# Designing a minibinder for ComFB

The target is competence protein ComFB from Alteromonadales, possibly a single domain of it.

Target sequence: MTWDDDIHNVYEKLVVEYVEGLEMEKTHDHDFIADMCCVVLNKLPSRYIRHDVDMQFYLTDSEREEMQERVAHAVNAALVKLQNKNSREE

Starting binder: SRERERLLKRLENVQHLRPGNLRRLDDFRKRFERRIQEIKEDKDLSEEEKKERIAENERFYEKNKELWEDFIDAYKNMIDEIEAKLAALQ

Every structure and binding effect described here is a prediction, and none of these binders was made or tested.

## Phe28→Glu and Phe71→Val

What happens with Phe28→Glu in the binder's first helix and Phe71→Val in its second? The predicted effect is strongly negative, and no reliable complex emerges. In the starting design, Phe28 rests against the target's Glu65 and Glu69, while Phe71 covers its His73, Asn76 and Ala77. Glutamate would bring like charges together, and valine offers less surface than a ring. Either could be responsible.

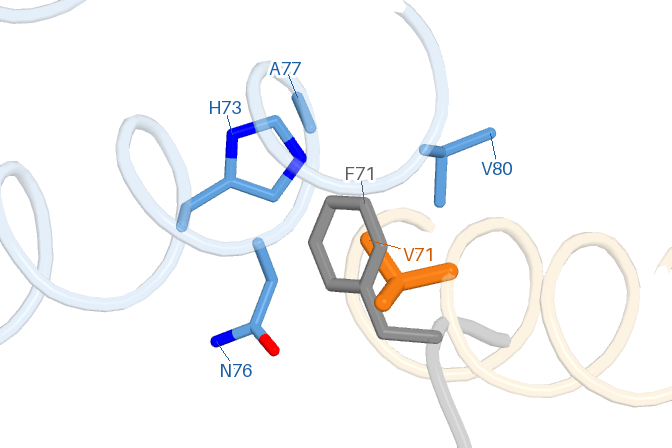
Phe71→Val beside target His73, Asn76, Ala77 and Val80, with the old side chain gray, the new one orange and target residues blue. Here and below, any dashes link polar atoms that lie close in one sampled model; a bond that most other predictions lack is treated as absent in the text.

## Arg10→Gln and Arg23→Asn

How does the first helix respond to Arg10→Gln with Arg23→Asn? The pair is predicted to impair binding severely, leaving the binder's placement uncertain. Arg10 lay against the target's Ser87, and Arg23 only grazed its Gly21. Losing positive charge may matter against this acidic target, but such light contacts do not explain so large an effect.

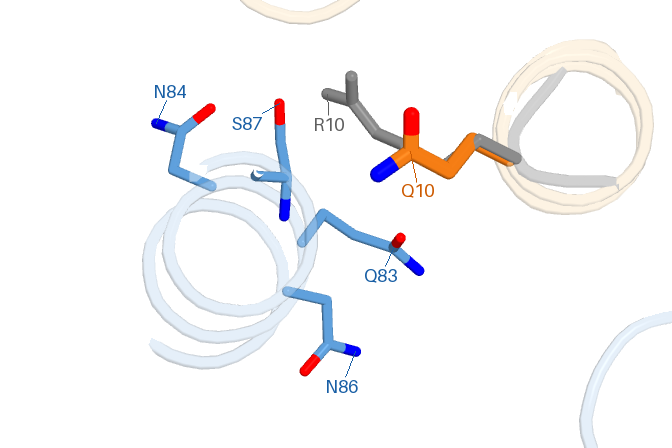
Arg10→Gln, laid onto the earlier design's pose, near target Gln83, Asn84, Asn86 and Ser87.

## Asn21→Thr

Can one small polar residue replace another in the first helix, as in Asn21→Thr? This candidate is predicted to be highly deleterious, with no trustworthy binding mode. Asn21 hydrogen-bonds to the target's Tyr18 and Asn76. Its amide both donates and accepts hydrogen bonds, in a geometry that threonine's shorter side chain probably cannot reproduce.

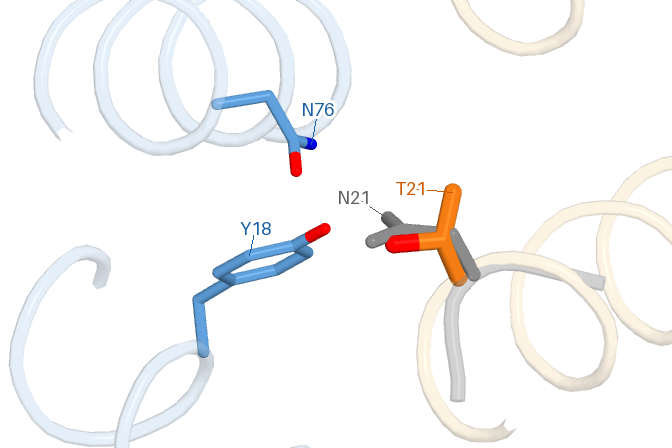
Asn21→Thr, laid onto the earlier design's pose, with target Tyr18 and Asn76.

## Arg31→His

What does Arg31→His do, further along the same helix? The predicted effect is sharply negative, and the model cannot dock the binder with confidence. Arg31 forms salt bridges with the target's Glu65 and Glu69. Histidine is shorter and mostly uncharged at neutral pH, so it likely lacks both the reach and the charge these acids call for.

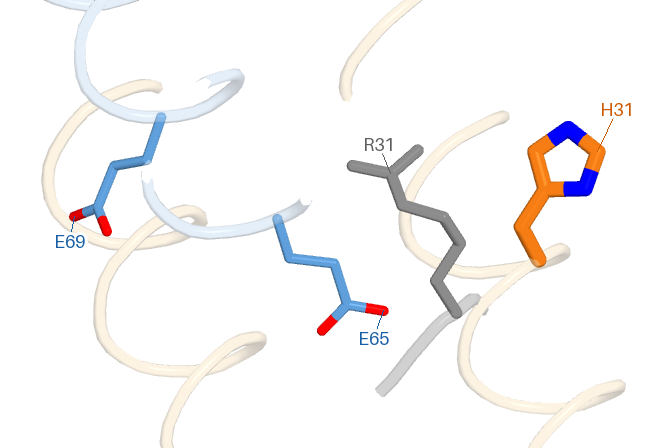
Arg31→His with target Glu65 and Glu69.

## Arg31→Gln and Tyr75→Thr

And Arg31→Gln, combined with Tyr75→Thr in the second helix? Together they are predicted to impair binding greatly, again without a dependable complex. Glutamine cannot form Arg31's salt bridges. Tyr75 hydrogen-bonds to the target's Asn76 and lies across its Leu79 and Val80, a span threonine is unlikely to cover. Since a change at binder position 31 alone already has a large effect, the tyrosine's share is unknown.

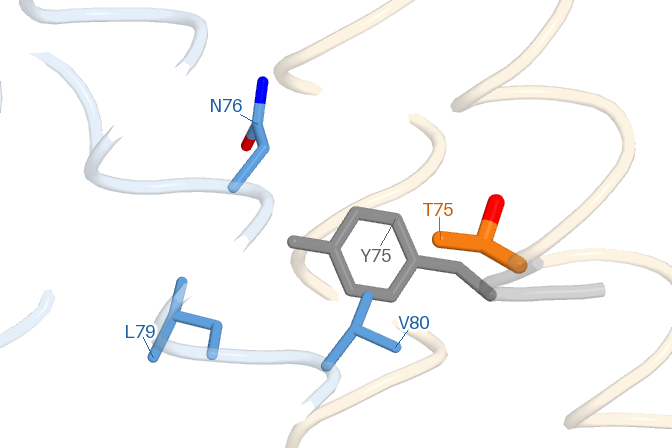
Tyr75→Thr with target Asn76, Leu79 and Val80.

## Leu17→Phe

How does a larger hydrophobic residue fare in the first helix, with Leu17→Phe? It is predicted to be very deleterious, and no convincing arrangement is found. Leu17 nestles against the target's Leu79. Phenylalanine is also nonpolar, but its rigid, flat ring may not fit a space that suits branched leucine.

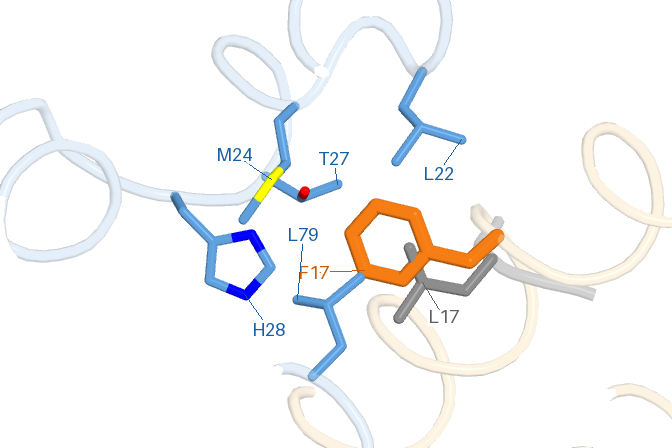
Leu17→Phe among target Leu22, Met24, Thr27, His28 and Leu79.

## Asn13→Lys and Leu17→Phe

What if Asn13→Lys accompanies Leu17→Phe, one helical turn away? The predicted effect remains strongly negative, and the placement unreliable. Asn13 touched the target's His28. Phenylalanine alone is enough to give this outcome, so all we learn about lysine is that it does not compensate.

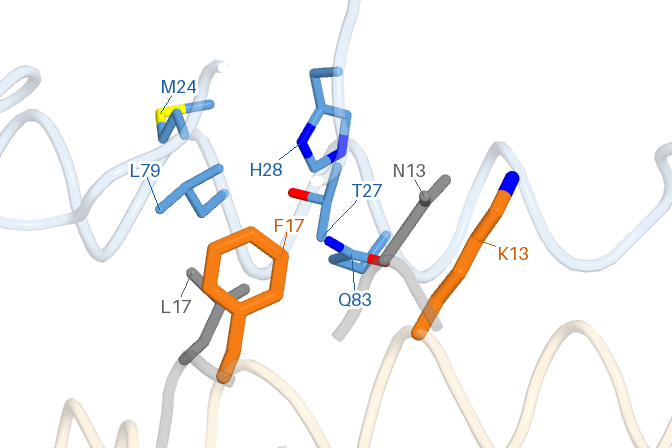
Leu17→Phe and Asn13→Lys near target Met24, Thr27, His28, Leu79 and Gln83.

## Arg24→Tyr and Phe28→Ile

What follows from Arg24→Tyr and Phe28→Ile, both in the first helix? This candidate is predicted to impair binding. Arg24 touched the target's Tyr18 and Gly21 and hydrogen-bonded to the Tyr18 backbone, whereas tyrosine meets target Ala72. Ile28 makes no lasting contact, and the binder's Phe60 and Asn64 lose packing against target glutamates. A new hydrogen bond from binder His16 to the target's Leu22 backbone apparently cannot offset these losses.

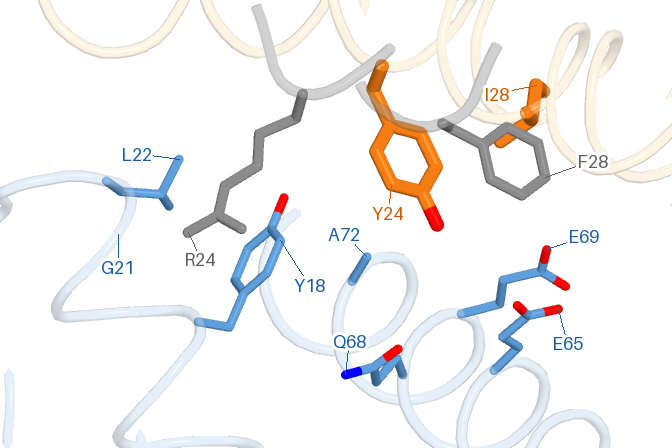
Arg24→Tyr and Phe28→Ile near target Tyr18, Gly21, Leu22, Glu65, Gln68, Glu69 and Ala72.

## Arg10→Thr

What about Arg10→Thr on its own? It is predicted to be roughly neutral, and the starting design remains the running best. Arginine lay against the target's Ser87, while threonine brushes its Asn76, Leu79 and Val80. The binder sits differently here, so a similar outcome does not show that the two residues do the same job.

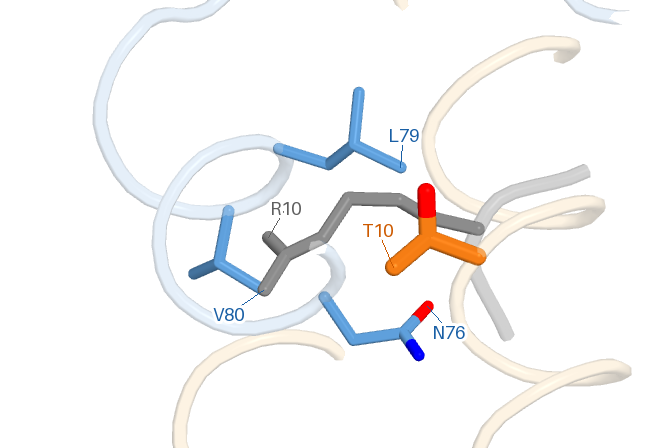
Arg10→Thr, with the old binder laid onto the new pose, near target Asn76, Leu79 and Val80.

## Arg23→Gln and Lys85→Leu

How do Arg23→Gln in the first helix and Lys85→Leu in the second affect the design? The predicted effect is negative. Arg23 and Lys85 only skimmed the target's Gly21 and Ser87, respectively, and neither replacement keeps a steady contact. The binder's Arg24 also leaves target Gly21, and its Trp68 meets target His73 as its Asn64 lets go. Reduced positive charge could contribute, but the contacts offer no clear cause.

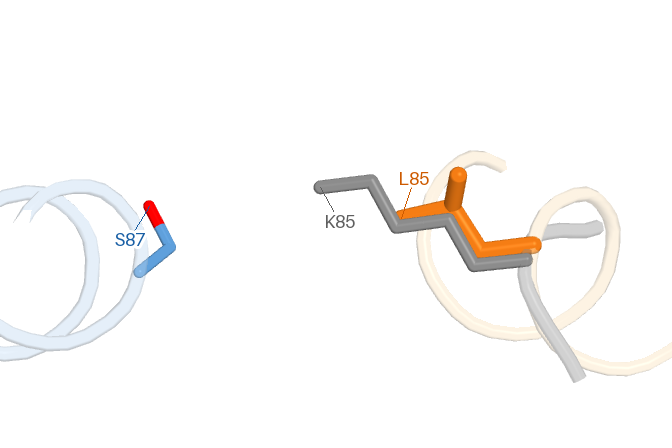
Lys85→Leu with target Ser87.

## Asn13→Gln and His16→Val

What comes of Asn13→Gln with His16→Val in the first helix? The pair is predicted to improve binding and becomes the running best. Gln13 keeps asparagine's contact with the target's His28 and also reaches its Thr27. Val16 packs against Thr27, as histidine did, and the binder's Glu12 joins them, although its Asn64 loses target His73. Glutamine's extra length and valine's compact nonpolar surface may suit this edge of the site, but neither can be credited separately.

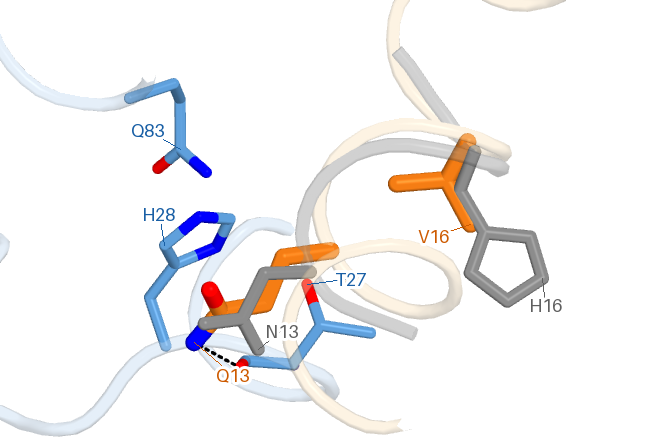
Asn13→Gln and His16→Val near target Thr27, His28 and Gln83.

## Leu67→Ile

Does moving a side-chain branch in the second helix, with Leu67→Ile, make a difference? The predicted effect is essentially neutral, so the change is not kept. Isoleucine packs against the target's His73, which leucine only grazes in the running best, and binder Asn64 gains a hydrogen bond to that histidine. Added contacts need not bring a predicted benefit.

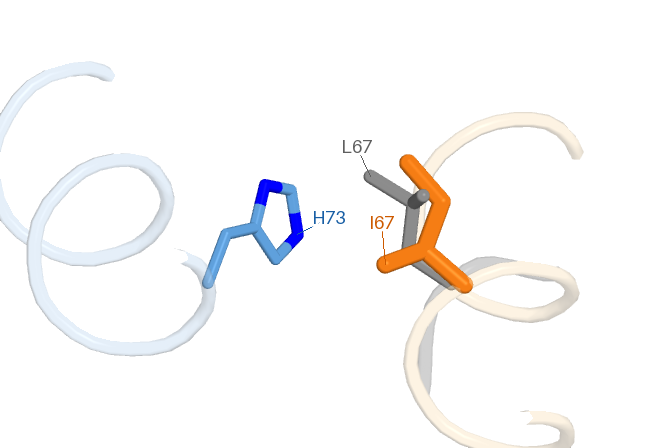
Leu67→Ile with target His73.

## Trp68→Arg

How does the neighboring change Trp68→Arg turn out? It is predicted to impair binding drastically, leaving no credible complex. Trp68 packs against the target's Tyr18 and Ala72 and hydrogen-bonds to its Glu69. Arginine could in principle pair with that glutamate, but it probably cannot replace the broad nonpolar face of the indole ring.

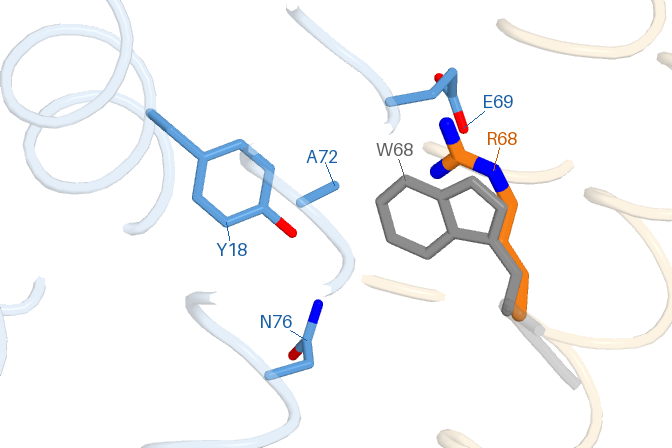
Trp68→Arg, laid onto the earlier design's pose, with target Tyr18, Glu69, Ala72 and Asn76.

## Arg6→Tyr and Phe71→Gln

What results from Arg6→Tyr in the first helix and Phe71→Gln in the second? The combination is predicted to be deleterious. Arg6 only brushed the target's C-terminal end, while tyrosine packs against its Asn86 and Glu90 and hydrogen-bonds to Asn86. However, Phe71 covered target His73, Asn76, Ala77 and Val80, and glutamine retains only Asn76. Binder Glu12 also leaves target Thr27. The lost aromatic packing is a plausible cause, though the pairing prevents a firm assignment.

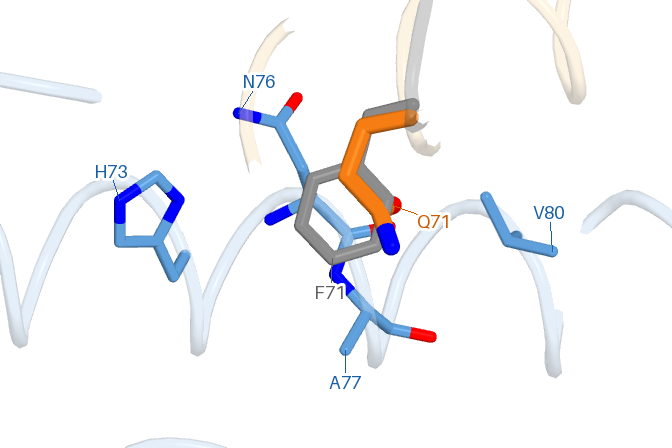
Phe71→Gln with target His73, Asn76, Ala77 and Val80.

## Arg24→Gln

What does Arg24→Gln do in the first helix? The predicted effect is strongly positive, and this candidate, which retains Gln13 and Val16, becomes the running best. Glutamine keeps arginine's packing against the target's Tyr18 but no longer touches its Gly21. Far away, binder Lys85 gains a hydrogen bond to target Ser87, while binder Glu3 comes close to the like-charged target Glu90. A shorter, neutral side chain may settle more easily beside Tyr18, but the contacts do not account for the size of the gain.

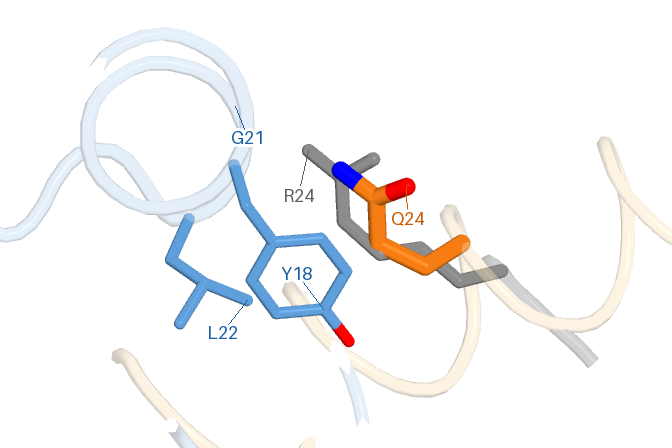
Arg24→Gln with target Tyr18, Gly21 and Leu22.

## Lys9→Asn and Leu17→Ala

How does the first helix take Lys9→Asn with Leu17→Ala? These changes are predicted to be severely deleterious, and the binder's placement becomes uncertain. Lys9 has no steady target contact, whereas Leu17 now packs against the target's Met24, His28 and Leu79. Alanine would leave that space largely empty, making it the likelier cause. Together with the phenylalanine result, this suggests a site that is particular about size and shape.

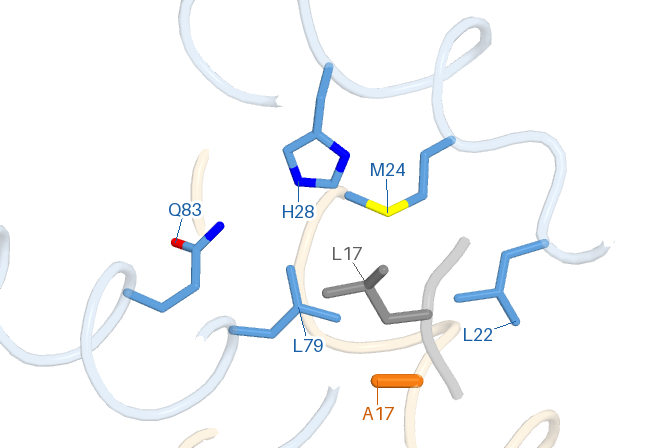
Leu17→Ala among target Leu22, Met24, His28, Leu79 and Gln83.

## Asp27→Lys

What does reversing a charge in the first helix, with Asp27→Lys, bring? It is predicted to be about neutral and is not carried forward. Neither residue makes a steady contact with the target. The binder's Lys85 loses its hydrogen bond to target Ser87, but its Glu3 also leaves target Glu90. Extra positive charge at this position seems to offer little.

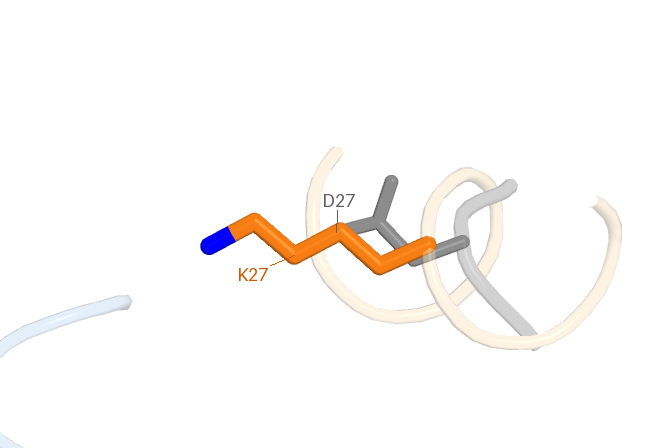
Asp27→Lys, with no target residue close enough to be drawn.

## Asn21→Trp

What happens when Asn21→Trp puts a large ring in the first helix? The predicted effect is heavily negative. Tryptophan touches the target's Tyr18, Leu22, Ala72, Val75, Asn76 and Leu79, but gives up asparagine's hydrogen bonds to Tyr18 and Asn76. The binder's Leu17, Trp68 and Phe71 also lose packing against target Met24, Tyr18 and Ala77, respectively. As with threonine, losing the amide probably matters, and here the added bulk may also displace neighbors.

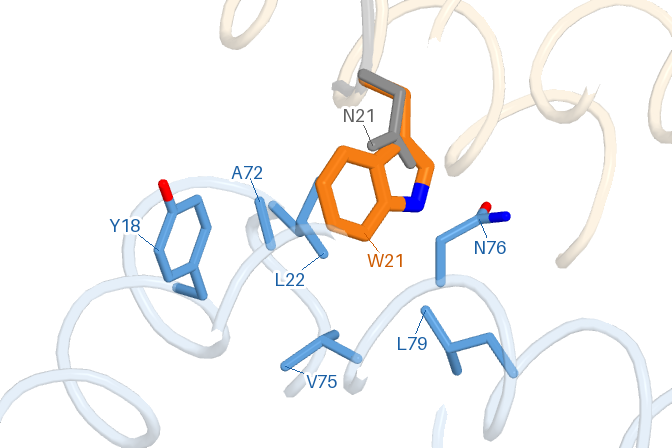
Asn21→Trp among target Tyr18, Leu22, Ala72, Val75, Asn76 and Leu79.

## What the predictions favor against ComFB

The best design overall carries Asn13→Gln, His16→Val and Arg24→Gln. It is predicted to bind far better than the starting design, with a confidently modelled interface.

Final binder: SRERERLLKRLEQVQVLRPGNLRQLDDFRKRFERRIQEIKEDKDLSEEEKKERIAENERFYEKNKELWEDFIDAYKNMIDEIEAKLAALQ

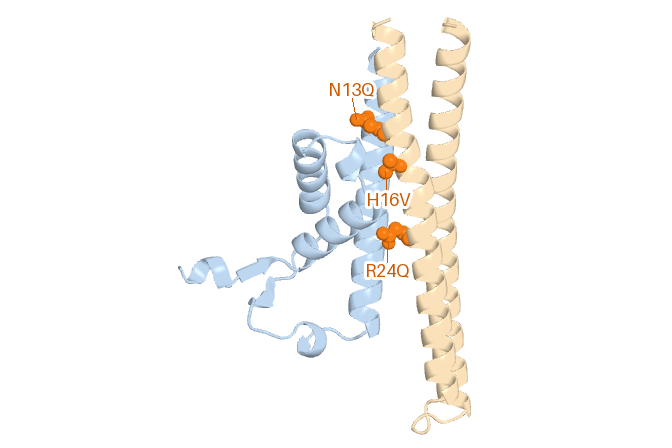
The whole final complex, with the target pale blue, the binder pale orange and the side chains that differ from the start as orange spheres.

The predictions favor keeping the binder residues that single changes show to be sensitive. Asn21 supplies a small amide between the target's Tyr18 and Asn76, and Arg31 a long positive side chain for its Glu65 and Glu69. Leu17 provides a medium-sized hydrophobic group against target Met24, His28 and Leu79, and Trp68 a broad ring against target Tyr18, Glu69 and Ala72.

The binder's Phe28, Phe71 and Tyr75 also appear worth keeping as aromatics along the target helix from Glu69 to Val80, though each was changed only alongside another residue. Neutral glutamine is favored at binder position 24, beside target Tyr18, and Gln13 with Val16 suits the target's Thr27 and His28. Binder positions 27 and 67 tolerate the changes tried, without gain.

The predictions argue against resizing the binder's Leu17, removing the charge of its Arg31, giving up its aromatic packing, or trading the hydrogen bonds of its Asn21 for bulk, even when that bulk touches more of the target.